Engineer: The target is a bacterial DUF2271 domain-containing protein, or possibly one domain of it: MKLKSLLLASALCSISASASAFAQMQLELSLKEITTGQYHRPYTAVWIENSRGESVKTLALWVQHDGHKWFKDIRRWWRKVGRDNPAMVDAVSSATRPAGQYHLDWDLSNDDGKPLAEGDYQLFIEVVREHGGRELIRHPFSLPGDDFNVKLPATSETGESQIHYSREAKR

The starting design is a 73-residue minibinder: QSESEREYREETRERFRKRARYLERLYRRSGRNDPELRALLRRLREIVERPDPDRLQQEYVELFYEILRLLRQ

The two are predicted to dock like this:
């Protein structure tokens, strides 16, 4: 009698066949502490464009929940992604982050969850503070490509950051 | 530093909870009896309670899109 609920629970379709790969790209993003003037937590977008300049993946969008009037100040992201994709904006957006270090994993999938095609890409980071600075960082990479570990120099809005890429997911 | 960290994490969780509740309302208004959709909505609710929203974001976004697409069918 007591085992019936366990059998029903096991009907959960628990199962994805493929083992999930460990993330092939990792970004350590540093948001700088700024102590001059009136500080607002920055709006931040992290996304990927293909060689034609089309966005293929949005990794992060950190914005205030009532901050829609400021989205267009993330100028490249807004033009490439946000203006035409309100459902995606609603799905990916989360709170602004204070100064600190943040880890983002990416398994090289596009916004539809499918692997990226082979080719050349750019990773973009755009950081904009209300009544403050704006930074746009880009880093090119190729798929397939050799493993790399790159330091991104500090900017007026970001500290030293890093991108790690492995052609094979590590376990 | 830990107060600021706790603050943004709670703001992120509350936003994710609001979206999960929105999808639950869409499901209830749809009149569907779909065990797969119910399981996905339950999974979404579990994800938003994990301690580190930075680590869960990709899984959350993929699940949110999957549920929204199924509801639009």
């Amino acid at each position: 009698m007591k085992l019936k609920s366990l059998l029903l629970a096991s009907a959960l379709c628990s199962i994805s066949a493929s083992a999930s790969a460990f993330a092939q790209m990792q970004l350590e993003l540093s948001l700088k502490e700024i102590t001059t003037g009136q500080y607002h937590r920055p709006y931040t977008a992290v996304w990927i464009e293909n060689s034609r300049g089309e966005s293929v993946k949005t990794l992060a969008l950190w914005v205030q929940h009532d901050g829609h009037k400021w989205f267009k100040d993330i100028r490249r992201w807004w033009r490439k992604v946000g203006r035409d994709n309100p459902a995606m904006v609603d799905a990916v957006s989360s709170a602004t982050r204070p100064a600190g270090q943040y880890h983002l994993d990416w398994d090289l999938s596009n916004d539809d969850g499918k692997p990226l095609a082979e080719g050349d890409y750019q990773l973009f980071i755009e950081v904009v503070r209300e009544h403050g600075g704006r930074e746009l960082i880009r880093h090119p990479f190729s798929l397939p490509g050799d493993d790399f570990n790159v330091k991104l120099p500090a900017t007026s809005e970001t500290g030293e950051s890093q991108i790690h890429y492995s052609r094979e997911a590590k376990r | 530093q830990s107060e600021s960290e706790r603050e943004y994490r709670e703001e992120t969780r509350e936003r994710f909870r609001k979206r999960a509740r929105y999808l639950e309302r869409l499901y209830r208004r749809s009149g569907r009896n779909d065990p797969e959709l119910r399981a996905l909505l339950r999974r979404l609710r579990e994800i938003v309670e994990r301690p580190d929203p930075d680590r869960l974001q990709q899984e959350y976004v993929e699940l949110f899109y999957e549920i929204l697409r199924l509801l639009r069918q």

Where do they meet?

Analyst: Binder helix 1 lies along target S93 to P98 and reaches R41 and H65. Binder helix 3 faces the target helix spanning A87 to V92. All structures and binding effects here are computed estimates that experiments would have to confirm.

Engineer: Assume R19Q is introduced in helix 1. Is binding predicted to drop?

Analyst: Yes, sharply. R19 packs against target D90 and hydrogen-bonds to its backbone and to S93. Shorter, neutral glutamine may fall short, but the variant has no reliable pose to check.

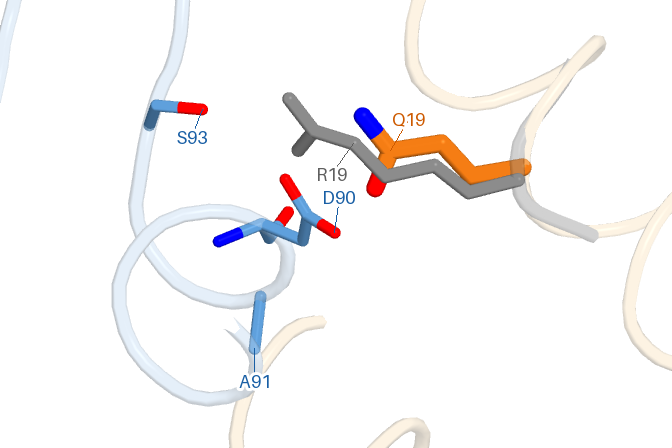
R19Q laid onto the earlier pose near target D90, A91 and S93, with the old side chain gray, the new orange and target residues blue. Here and below, any dashes link polar atoms that lie close in one sampled model; a bond that most other predictions lack is treated as absent in the text.

Engineer: Would Y65L, in helix 3, be a step backward?

Analyst: No, a predicted step forward, and it is kept. Leucine gives up tyrosine's contact with target A87 and hydrogen bond to the M88 backbone, but still packs against M88 and A91. This nonpolar patch may suit a smaller side chain.

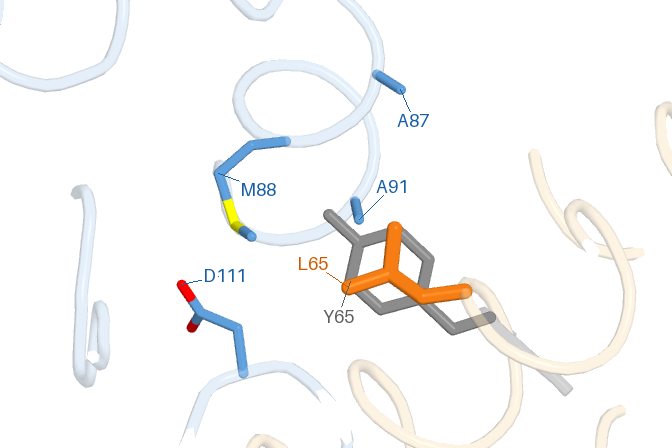
Y65L beside target A87, M88 and A91.

Engineer: What happens to binding with E11L and R19A?

Analyst: It likely falls steeply. Leucine keeps glutamate's contact with target A95, but alanine only grazes D90, losing arginine's hydrogen bonds to D90, A91 and S93. Binder R15 loses its backbone bonds too. I suspect the truncation, though neither change is isolated.

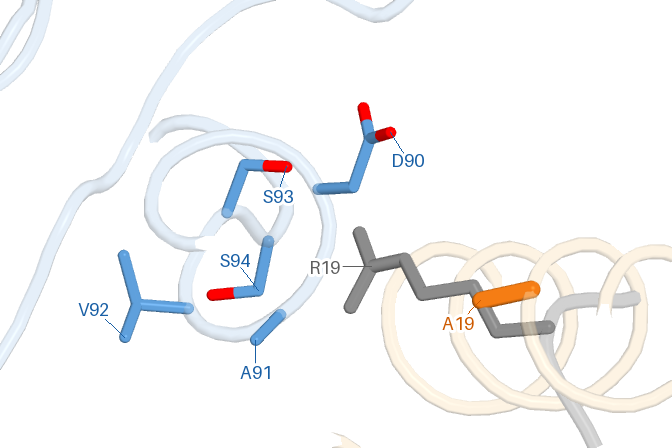
R19A near target D90, A91 and S93.

Engineer: Claim: F16Y with A39K binds better than the best design so far. Agree or disagree?

Analyst: Disagree; they're predicted to be about equal, so neither change stays. Either ring at 16 only brushes target S93, and position 39, in helix 2, has no lasting target contact with either residue.

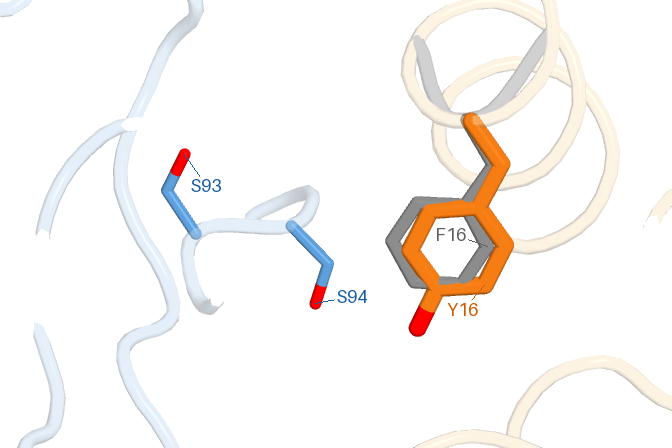
F16Y beside target S93 and S94.

Engineer: Is the binder worse after E7Y and E11I?

Analyst: Yes, it's predicted to bind worse. Isoleucine preserves the contact with target A95, but tyrosine trades E7's salt bridge to target R41 for a glancing touch. Removing both acids near that arginine may be the cost.

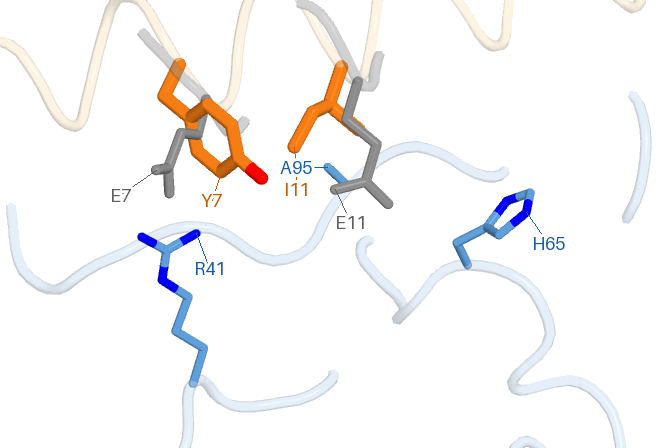
E7Y and E11I near target R41 and A95.

Engineer: Assume V61A goes into helix 3. Is binding predicted to drop?

Analyst: No, to rise, so it carries forward. Alanine packs against target A91 and V92 as valine does, perhaps letting the helix settle better. Binder F64 gains contact with target D90, and binder Q58 gains a hydrogen bond to the target backbone while Q57 loses one.

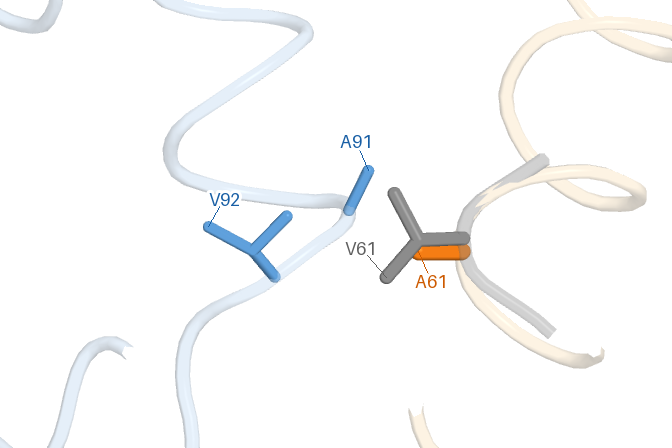
V61A against target A91 and V92.

Engineer: Would R15F with F64Y be a step backward?

Analyst: No, predicted binding improves, and both stay. Phenylalanine gives up arginine's backbone hydrogen bonds but packs more widely, across target V63, H65 and S93 to A95. Tyrosine keeps position 64 against target D90 and A91, while binder R19 gains a salt bridge to D90. The wider packing may help, but the pair shares the credit.

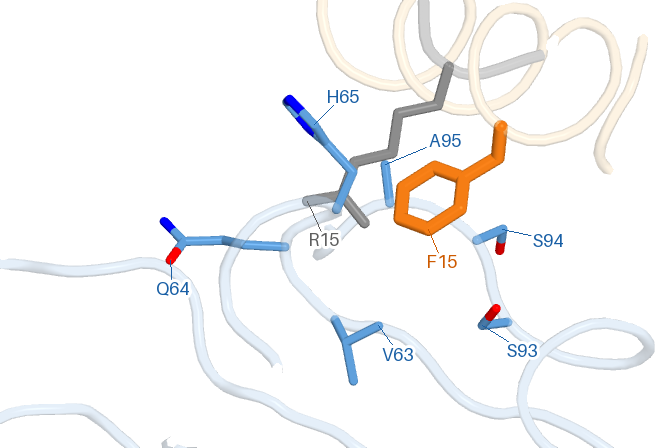
R15F among target V63, H65 and S93 to A95.

Engineer: What happens with E11D and L68M?

Analyst: Binding likely drops a lot. Aspartate retains glutamate's salt bridge to target R41, but methionine loses leucine's packing on A87. The binder shifts, and its T12 and Q57 lose contact with target S94. Either the shorter acid or the lost packing could be responsible.

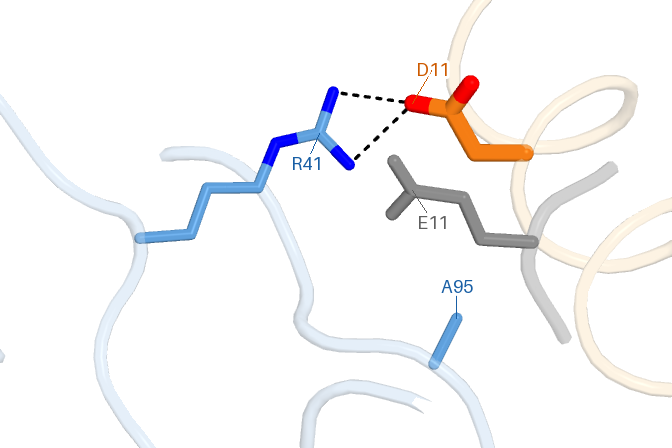
E11D near target R41 and A95.

Engineer: Claim: E11V with F15Q beats the best design so far. Agree?

Analyst: Disagree; predicted binding is weaker. Valine touches target A95 but cannot make the R41 salt bridge, and glutamine keeps only H65 from phenylalanine's broad footprint. Both losses plausibly matter.

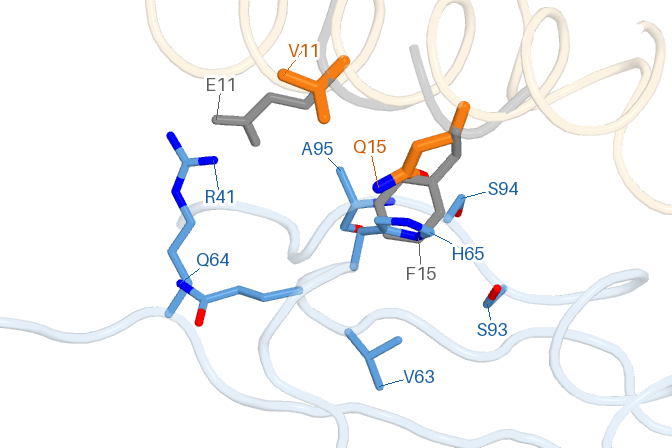
E11V and F15Q near target R41, H65 and A95.

Engineer: Is the binder worse after F15W alone?

Analyst: Yes, the prediction is worse. Tryptophan adds hydrogen bonds to target S93 and contact with target Q64, but leaves A95. The larger ring may fit poorly despite its new bonds.

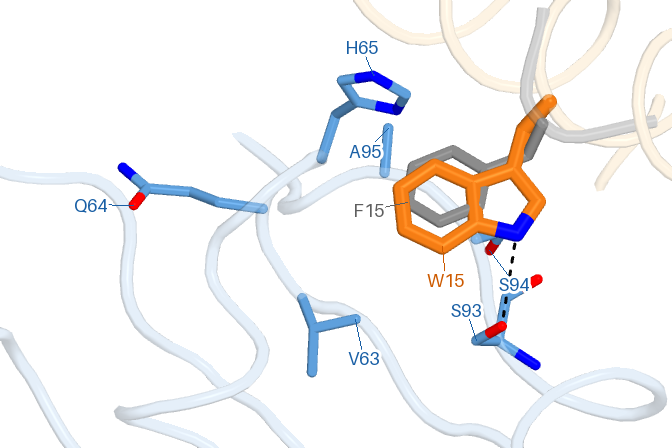
F15W among target V63 to H65 and S93 to A95.

Engineer: Assume E7Q and L65Y are introduced. Is binding predicted to drop?

Analyst: Yes, greatly. Glutamine loses the salt bridge to target R41. Leucine at 65 now covers target A87, M88 and A91, whereas tyrosine reaches only A91. That fits the earlier preference for leucine, though the lost charge may contribute.

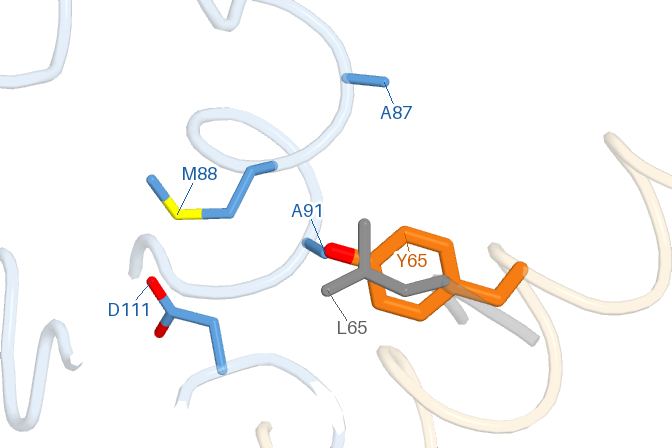
L65Y beside target A87, M88 and A91.

Engineer: Would F15M with F16K be a step backward?

Analyst: No, a predicted step forward, and both are kept. Methionine holds phenylalanine's contacts except target V63. Where F16 has no stable contact, lysine hydrogen-bonds to target S94 and the S93 backbone. Binder D54 also gains a bond to S94, while binder T12 and Q57 lose hydrogen bonds. Flexible side chains may suit this strand, though their effects can't be separated.

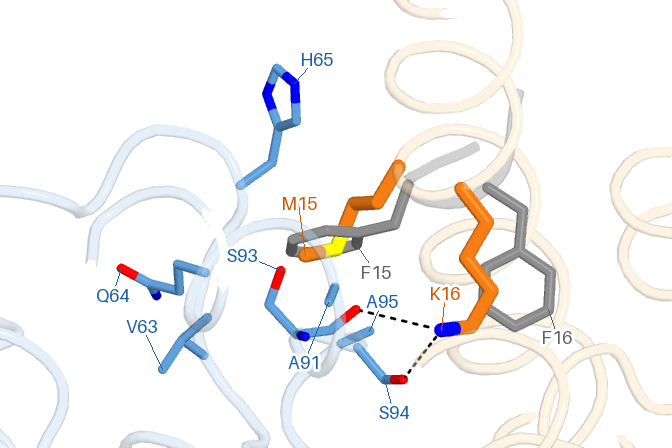
F15M and F16K near target H65 and S93 to A95.

Engineer: What happens with D54N and A61P?

Analyst: Binding likely falls dramatically, and no dependable pose emerges. D54, in a binder loop, hydrogen-bonds to target S94 and forms a salt bridge with R97, which neutral asparagine cannot do. Proline could also distort helix 3 where A61 meets target A91.

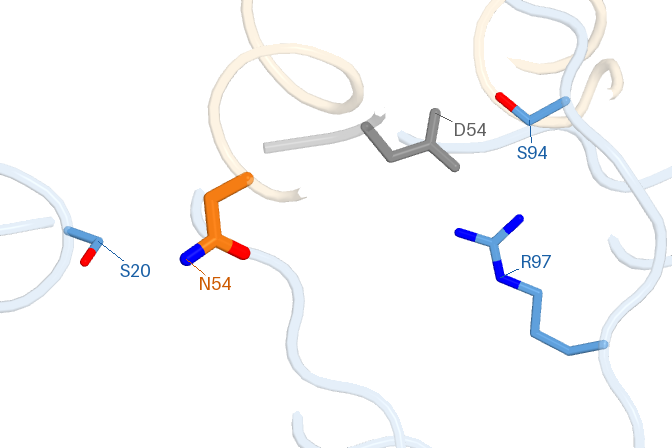
D54N laid onto the earlier pose near target S94 and R97.

Engineer: Claim: Y8D with R55E improves on the best design so far. Agree?

Analyst: Disagree; it's expected to bind worse. Y8 packs against target R97, P98 and Y102. Aspartate instead pairs with target R41, binder E11 loses that bridge, and the pose moves. Position 55 loses only a faint touch on target S20, so the missing ring is the likelier cause.

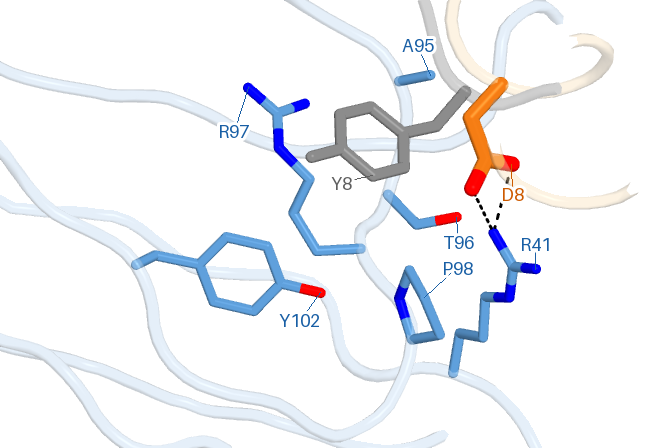
Y8D near target R41, R97, P98 and Y102.

Engineer: Is the binder worse after Y64D?

Analyst: Yes, modelled binding weakens. Tyrosine packs against target D90 and A91, while aspartate keeps only A91. It offers less surface and may be repelled by D90.

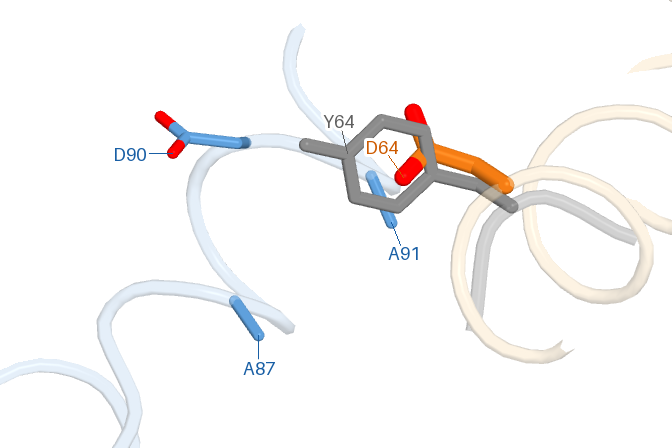
Y64D near target A87, D90 and A91.

Engineer: Assume S4N and E11Q are introduced. Is binding predicted to drop?

Analyst: No, to stay level, so they aren't adopted. Glutamine loses the salt bridge to target R41. Asparagine, replacing a serine that just skims target P98, packs against it and hydrogen-bonds to R41, possibly compensating.

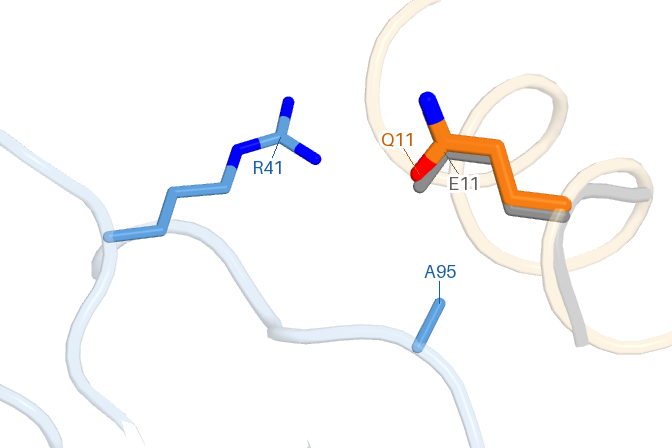
E11Q near target R41 and A95.

Engineer: Would R19F with Y60W be a step backward?

Analyst: More like standing still in the prediction, and neither is retained. Here R19 only packs against target D90, and phenylalanine covers both D90 and S93. Tryptophan turns tyrosine's faint contact into a hydrogen bond to the target A91 backbone. Size at 19 may matter more than charge, although tryptophan could mask a loss.

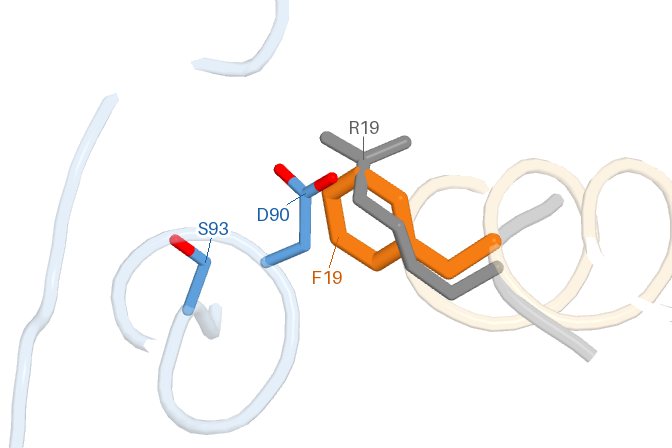
R19F beside target D90 and S93.

Engineer: Which candidate is best overall?

Analyst: The one carrying R15M, F16K, V61A, F64Y and Y65L relative to the start. It has a confidently modelled interface and is predicted to bind far better: QSESEREYREETREMKRKRARYLERLYRRSGRNDPELRALLRRLREIVERPDPDRLQQEYAELYLEILRLLRQ

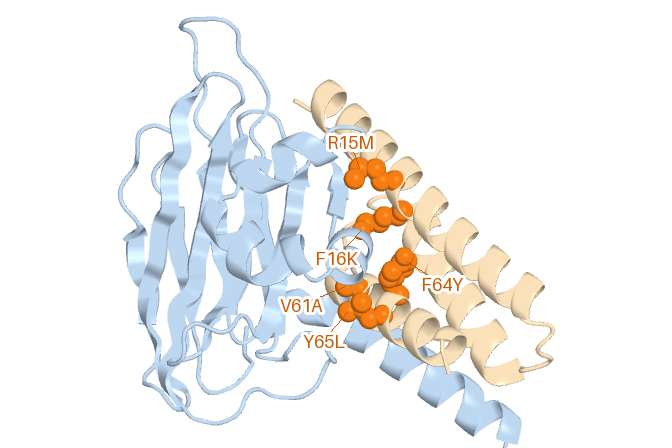
The final complex, with the target pale blue, the binder pale orange and side chains that differ from the start as orange spheres.

Engineer: So what does this target want from a binder?

Analyst: On binder helix 1, the predictions favor an aromatic at 8 against target R97, P98 and Y102, and a polar partner, usually glutamate, for target R41. Along target S93 to A95, they favor methionine or phenylalanine at 15, with lysine at 16 accompanying methionine. Position 19 seems to need a large side chain against target D90, and the loop's D54 supplies an acid for target R97.

On binder helix 3, they favor alanine at 61, a ring at 64 and leucine at 65, gathered around target A91. They argue against glutamine at 19, tryptophan at 15, aspartate at 64 and extra bulk at 61 or 65. Proline at 61, alanine at 19 and stripping the acids near target R41 also look risky, though that evidence comes from paired changes.